The target is an archaeal PDZ domain-containing protein.

Target sequence: MDLQGRVVAINTATIPYAEGIGFAIPINAALGISRQILEHGHVQRPWLGVAGYDVDRRVASYYGIASRQGVFLAEVSAKSPAEIAGLQVGDVITTLGGRPLAGVADLVDALRERAIGDAVDIEAERRGQKIRIKATLASRPF

Starting binder sequence: SRENRRFRIMWILVRILNRYSAQYPPEEIRRMAPEIRAEYEAALRAKGFSEEDVREGSEKFDALFEAFLNGEITGEDI

Folding the sequences together gives this model.
């Protein structure tokens, strides 16, 4: 079985709320999305279709674990903007729309300022090489 | 690569802990550490990681577990 982080098609850890493994309906599916629109003035939250994490360098050093500057992509959802644009599991996103990203919070904030249908330039690191791709943001399928 | 594999191993635990954090306060999660470690090891095996990878993940469990509960690791669907 290929366990390279195709969460949406393979992951059975889906919980009806907050569990963010691919297709999992986050705890905010009905209420959180509506609240985000009301609080932030956006019609819908743009979706890239990745799952990832970051570890602060000091934390990584303290605990003896690996770290990279940016957002490590652990999962790329099938047929998502990320997959269509050519992002892959193992990429580290470092810039979105010219905005440098230190971690997940930065990426989330950068996407909140965008609209569904926006084309955004993304810089990432893959096997030590800088790559640039353009992704067209979409609606989260759920 | 070996570094990407290590990040994927860590991600499996982050996913599990996100689920627990949605249901339990941190002090209860700390008391569940043995059960969560066992679930993590089982999840790694189910994902096809080698026994060497499972051992590596288990050796780093305490560090990742504590870092997560202290809010020092963040993972999300985006």

All structures and outcomes below come from a structural model, so they are plausible predictions that no experiment has checked.

The first design carried E76R and ranked about the same as the starting binder, which remained the reference, meaning the best design so far. In the binder's strand, both glutamate and arginine made a backbone hydrogen bond with target Gly52 and lay against target Val104. A bond between backbones needs no particular side chain, which may explain why reversing the charge mattered so little.

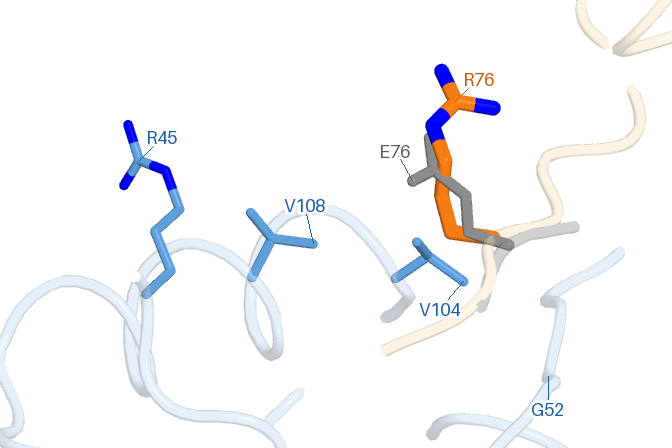
E76R near target Arg45, Gly52, Val104 and Val108, with the old side chain in gray, the new one in orange and target residues in blue. Here and below, any dashes link polar atoms that lie close in one sampled model; a bond that most other predictions lack is treated as absent in the text.

With A67K, the design ranked far worse. Ala67, in the binder's third helix, had only grazed target Val59 and Tyr63. The model could not place the lysine variant reliably, so its contacts were unknown. A long, charged side chain may have been hard to accommodate where only a methyl group had sat.

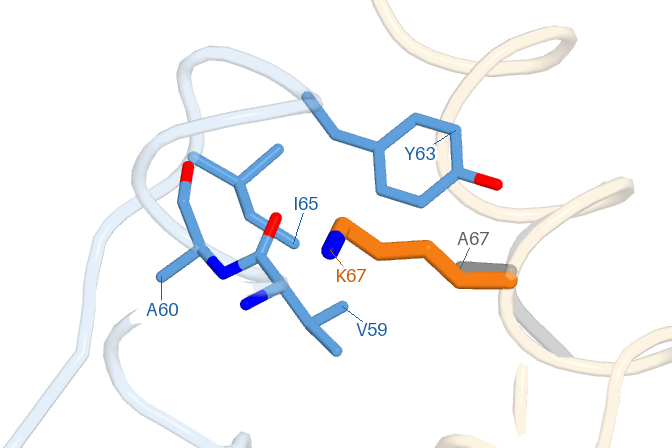
A67K laid onto the reference's pose, beside target Val59, Ala60, Tyr63 and Ile65.

A63F increased the predicted affinity and became the reference. One turn earlier in the same helix, the binder's Ala63 had reached only target Tyr63, whereas phenylalanine also lay against target Arg58, Val59 and Tyr62. The large ring probably helped by covering a mostly nonpolar patch that alanine had left open. Binder Lys60 also came to rest on target Tyr62, and binder Ile73 on target Tyr53.

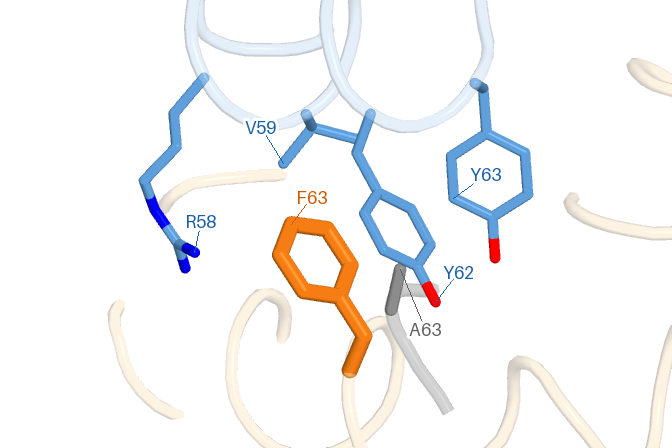
A63F among target Arg58, Val59, Tyr62 and Tyr63.

The pair N4Y/W11L, in the binder's first helix, ranked far worse. Asn4 had been at the fringe, near target Val89 and Gly90. Trp11 had covered target Ala51, Tyr53, Ala74 and Glu75, and had hydrogen-bonded to that glutamate. No dependable pose emerged for the variant. Leucine has neither tryptophan's broad face nor its hydrogen-bond donor, making it a plausible cause, but the new tyrosine could also have contributed.

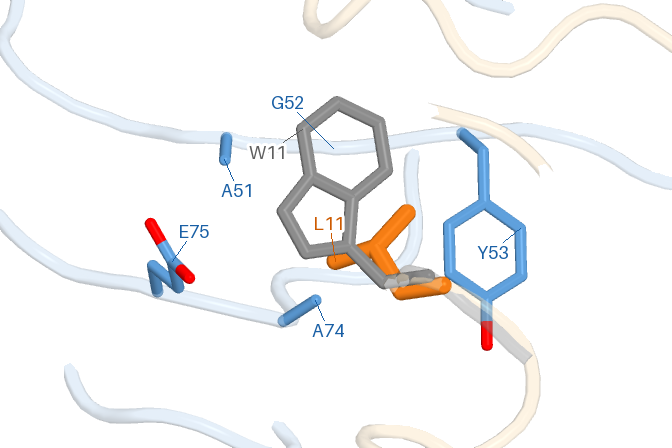
W11L laid onto the reference's pose, with target Ala51, Gly52, Tyr53, Ala74 and Glu75.

The modelled interface improved with F7I/I73V, and both changes were kept. Binder position 7 retained its packing and backbone hydrogen bond with target Tyr53, while trading contact with target Ile65 and Phe72 for Ala74. In the binder's strand, Val73 touched the same target residues as isoleucine had: Tyr53, Val55 and Val59. Smaller hydrophobic side chains may have fitted more comfortably around that tyrosine, though neither change was tested alone.

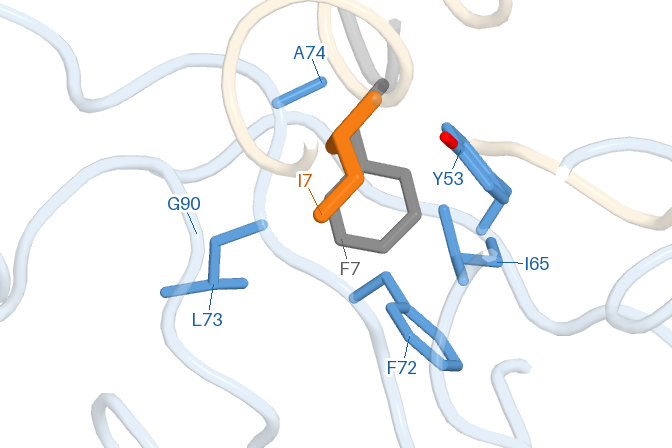
F7I with target Tyr53, Ile65, Phe72, Leu73, Ala74 and Gly90.

A67L ranked worse and was dropped. Like the binder's alanine, leucine only brushed target Arg58 and Val59. Nearby, binder Glu72 lost its packing and backbone hydrogen bond with target Asp56, and binder Val73 left target Val55, although the first helix picked up some contacts. Together with the lysine result, this suggested that extra bulk at position 67 was unwelcome whether charged or not.

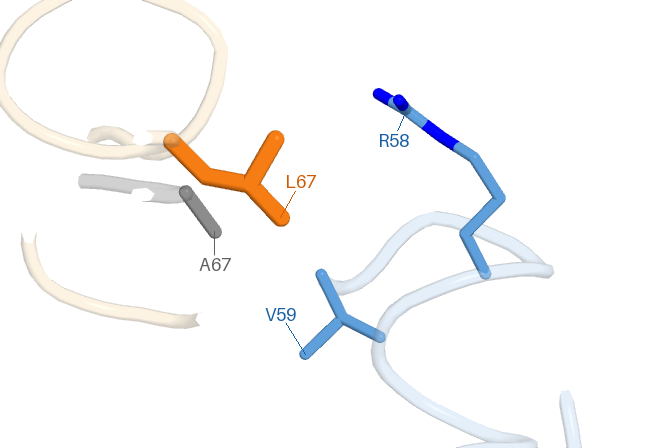
A67L next to target Arg58 and Val59.

Predicted affinity fell sharply with G75D. The binder's Gly75 lay within the strand, in faint contact with target Gly52, Tyr53 and Val104, and the aspartate variant could not be positioned with confidence. Since the binder residues on either side paired with the target's backbone, there may have been little room for a side chain here, particularly a charged one.

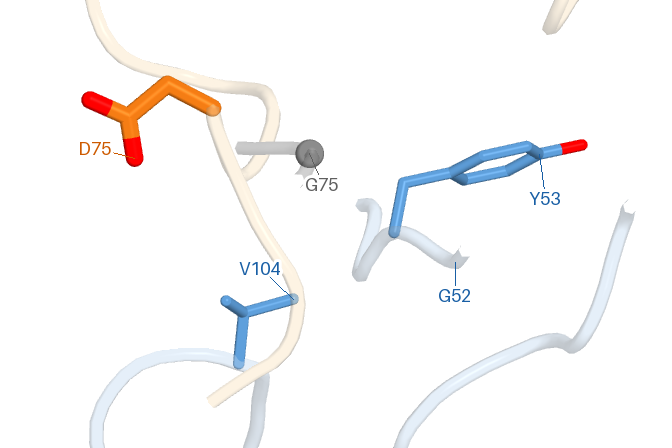
G75D laid onto the reference's pose, near target Gly52, Tyr53 and Val104.

Next came T74K, which ranked better and took over as the reference. The binder's strand kept its backbone hydrogen bond with target Asp54, but lysine gave up threonine's contact with target Val104, and binder Asp77 lost a backbone hydrogen bond to target Arg140. These contacts did not explain the gain. A positive charge near Asp54 might have helped, although no salt bridge appeared.

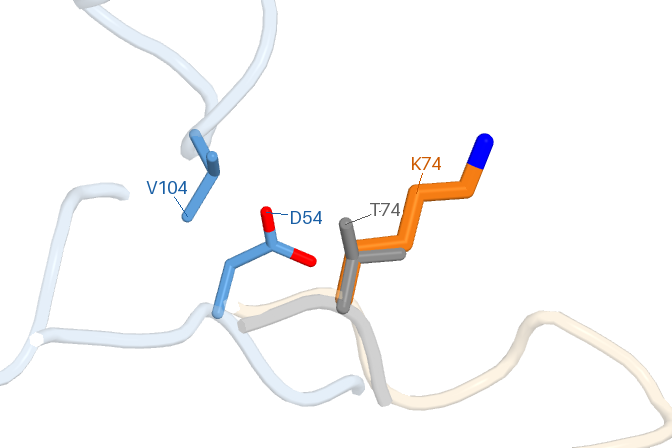
T74K beside target Asp54 and Val104.

F63D/D77R made the modelled interface deteriorate greatly. The binder's Asp63 touched and hydrogen-bonded to target Tyr62, but lacked phenylalanine's reach to target Arg58 and Val59. Binder Asp77 had sat near the like charge of target Glu75, and arginine turned this into a salt bridge. However, the backbone hydrogen bond from position 77 to target Arg45 disappeared, as did binder Arg15's own bridge to Glu75. One ion pair had thus replaced another while hydrophobic cover was lost, and either change could have done the damage.

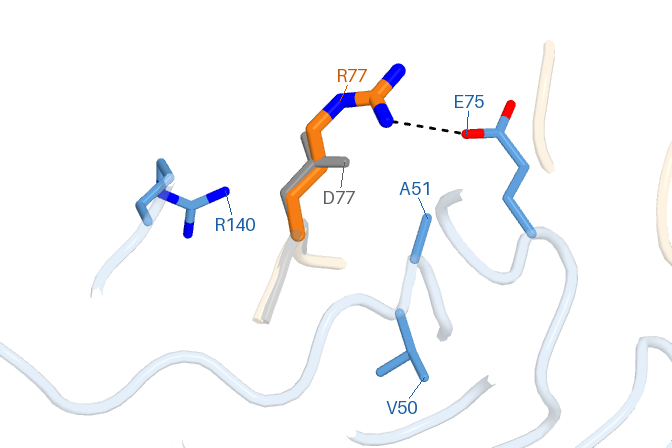
D77R with target Val50, Ala51, Glu75 and Arg140.

For M10G/E72A, the predicted affinity decreased. In the binder's first helix, Met10 had rested on target Tyr53 and Tyr63, which glycine scarcely reached. In the binder's loop, Ala72 preserved the backbone hydrogen bond with target Asp56, but lost glutamate's packing there and its salt bridge to target Arg58. Relief from the neighboring negative charge of Asp56 apparently did not compensate. Both changes removed side-chain contact, and glycine also tends to weaken helices, so the cause could not be separated.

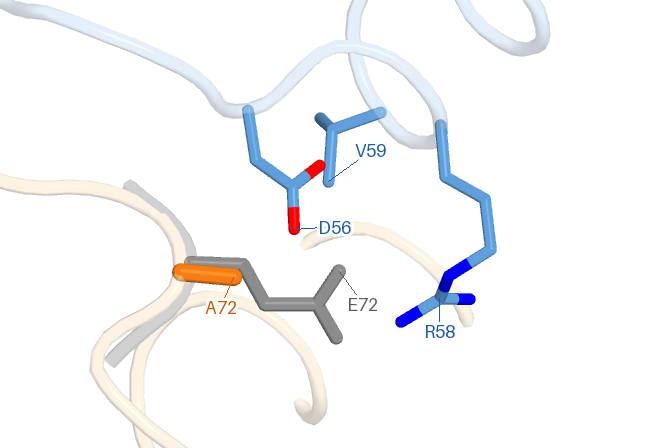
E72A near target Asp56, Arg58 and Val59.

The design with I7F/E76M ranked far below the reference. Restoring the binder's Phe7 kept the backbone hydrogen bond to target Tyr53 and contact with Phe72, but shifted packing from target Tyr53 and Ala74 to Ile65 and Gly90. Binder Glu3 also let go of target Ile65 and Ala66. Met76 added contact with target Val108 but forfeited the salt bridge that binder Glu76 had by then formed with target Arg45. The result was consistent with a preference for isoleucine at position 7, without isolating it.

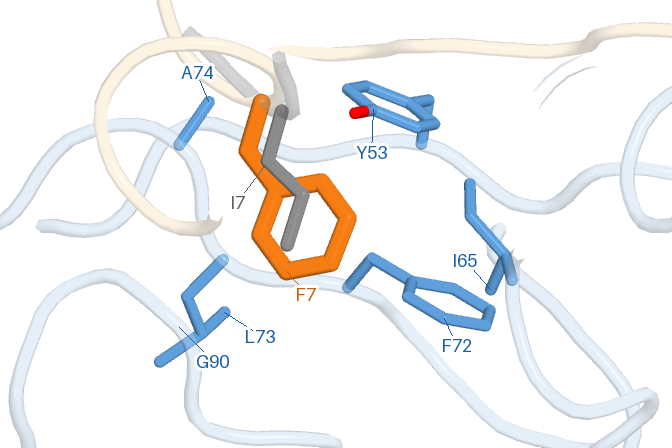
I7F among target Tyr53, Ile65, Phe72, Leu73, Ala74 and Gly90.

N4V/V14I improved the modelled interface, and the pair was carried forward. The binder's Val4 gave up asparagine's hydrogen bond to the backbone of target Val89 and stayed peripheral. Farther along the first helix, Val14 had made no lasting contact, while the longer Ile14 reached target Tyr53, which binder Val73 no longer touched. That new hydrophobic contact was a plausible source of the gain, but the credit belonged to the pair.

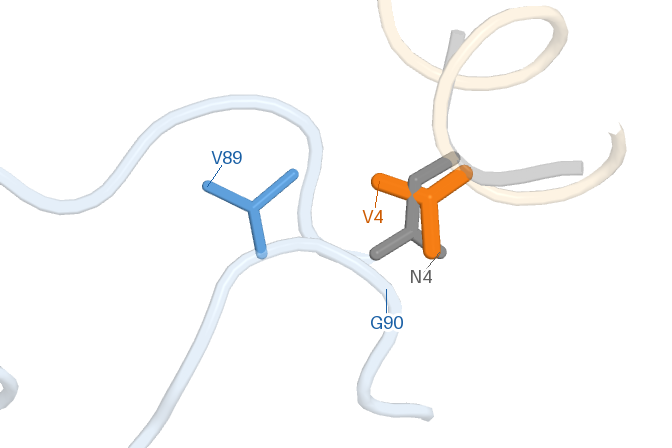
N4V beside target Val89 and Gly90.

K60M brought a large decrease in predicted affinity. Lys60, in the binder's third helix, had lain along target Tyr62 and Tyr63, with a backbone hydrogen bond to the latter. Methionine kept only the Tyr62 contact. Binder Glu3 also lost its packing against target Ile65 and its hydrogen bond to the Ala66 backbone, so the effect extended into the first helix.

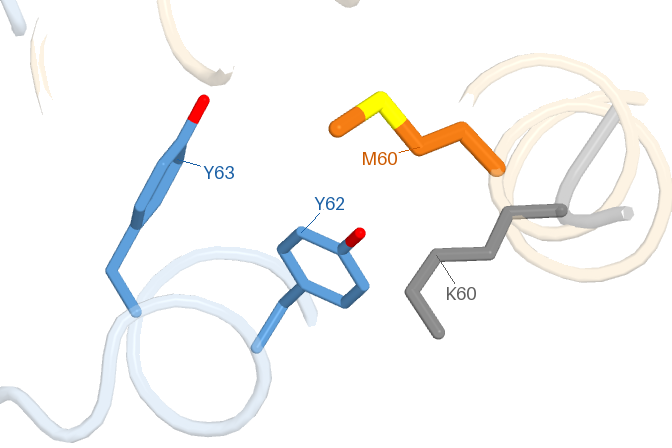
K60M with target Tyr62 and Tyr63.

Another change at that position, K60V, ranked far worse than the reference. Valine likewise touched only target Tyr62, and binder Glu3 lost the same contacts, while binder Arg6 shifted toward that tyrosine. Because a long and a short nonpolar replacement fared alike, lysine's combination of reach and positive charge probably mattered. Amines can interact favorably with aromatic rings, though the contacts did not establish that mechanism.

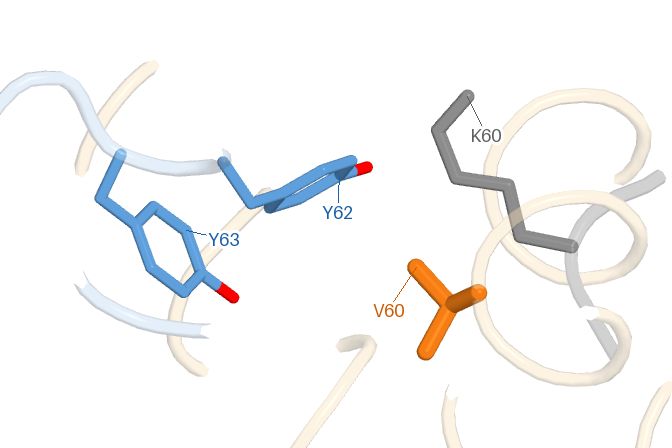
K60V with target Tyr62 and Tyr63.

The modelled interface deteriorated severely with V73R. The binder's Val73 had nestled against target Val55 and Val59, and the arginine variant had no trustworthy pose. Isoleucine and valine had both been accommodated here, suggesting a compact hydrophobic site poorly suited to a long, charged side chain.

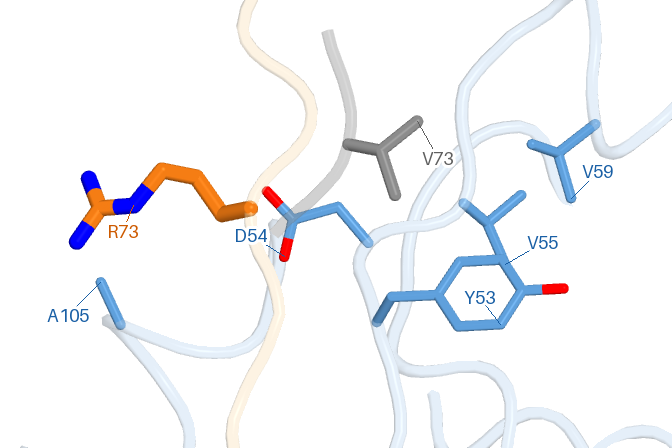
V73R near target Tyr53, Asp54, Val55, Val59 and Ala105.

E72L left the predicted affinity essentially unchanged, and the reference stayed. In the binder's loop, leucine still packed against target Asp56 and made a backbone hydrogen bond with it. Removing the charge ended both the repulsion from Asp56 and the salt bridge to target Arg58, effects that may have cancelled. Unlike the earlier alanine, leucine preserved side-chain packing.

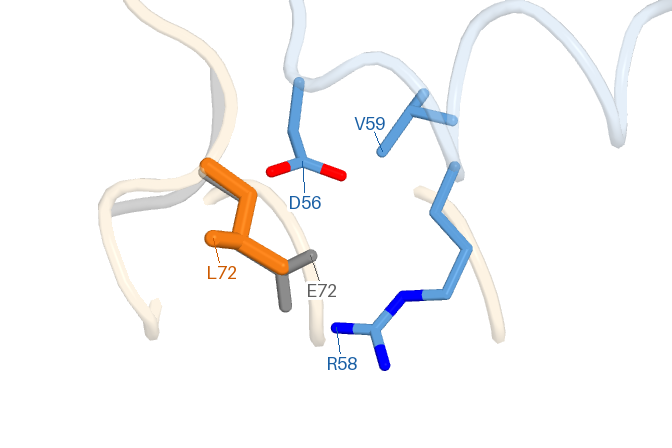
E72L beside target Asp56, Arg58 and Val59.

R15E/F63M ranked roughly level with the reference and was not adopted. Binder Glu15 replaced a salt bridge to target Glu75 with a like-charge encounter. Binder Met63 kept contact with target Tyr62 and gained Tyr63, while losing Arg58 and Val59. Unless the changes offset each other, the salt bridge contributed little and another sizeable hydrophobic side chain could stand in for phenylalanine.

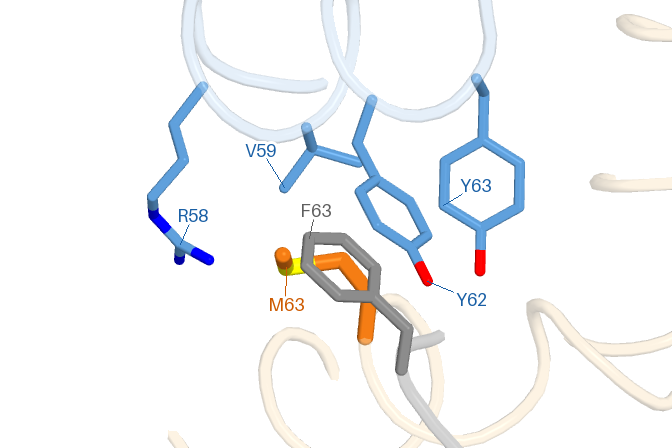
F63M among target Arg58, Val59, Tyr62 and Tyr63.

With R6M, the ranking hardly moved. Arg6, in the binder's first helix, had hydrogen-bonded to the backbone of target Tyr63, whereas methionine only skimmed target Tyr53, Tyr63 and Ile65. That bond therefore seemed dispensable, perhaps because water could satisfy the same backbone group. The reference was retained.

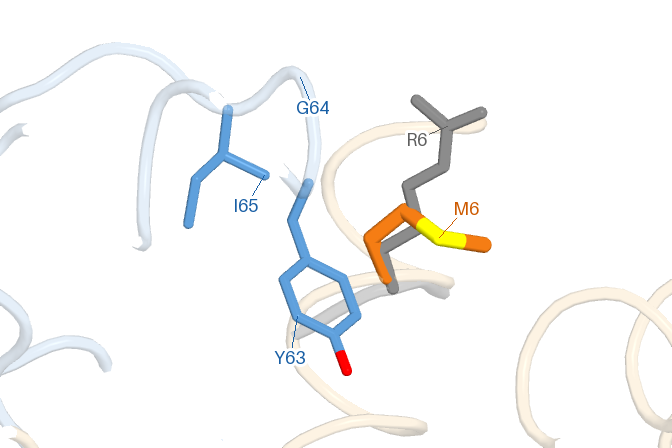
R6M near target Tyr63, Gly64 and Ile65.

The best design overall was the reference established by N4V/V14I. It carried N4V/F7I/V14I/A63F/I73V/T74K, ranked far better than the starting binder and had a confidently predicted interface.

Final binder sequence: SREVRRIRIMWILIRILNRYSAQYPPEEIRRMAPEIRAEYEAALRAKGFSEEDVREGSEKFDFLFEAFLNGEVKGEDI

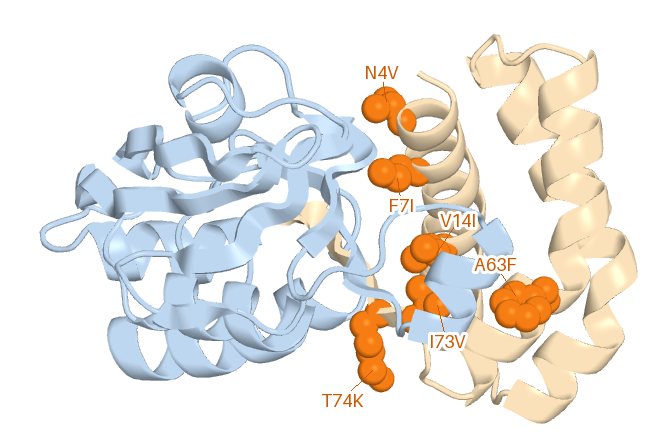
The whole final complex, with the target in pale blue, the binder in pale orange and side chains that differ from the start as orange spheres.

Taken together, the predictions favored a binder whose C-terminal strand paired with the target's backbone: Lys74 with target Asp54, Glu76 with target Gly52, and Ile78 with target Leu48 and Val50. The terminal isoleucine, never varied, also packed against target Leu107. Along this strand, the model favored a compact hydrophobic side chain at binder position 73, glycine over aspartate at 75, and lysine over threonine at 74.

The predictions also favored hydrophobic cover for the target's tyrosines. Binder Ile7, Met10, Trp11 and Ile14 surrounded target Tyr53, although their individual contributions were not isolated. At the target helix bearing Tyr62 and Tyr63, the preferred binder residues were lysine at 60, a large hydrophobic residue such as phenylalanine at 63, and a small alanine at 67. Charges at binder positions 6, 72, 76 and perhaps 15 appeared more negotiable.

The predictions argued against bulk at binder position 67, arginine at 73, aspartate at 75 and nonpolar replacements for Lys60. Less certainly, because these changes came in pairs, they also discouraged shrinking binder Met10 or Trp11, returning to phenylalanine at 7, and placing an acid at 63.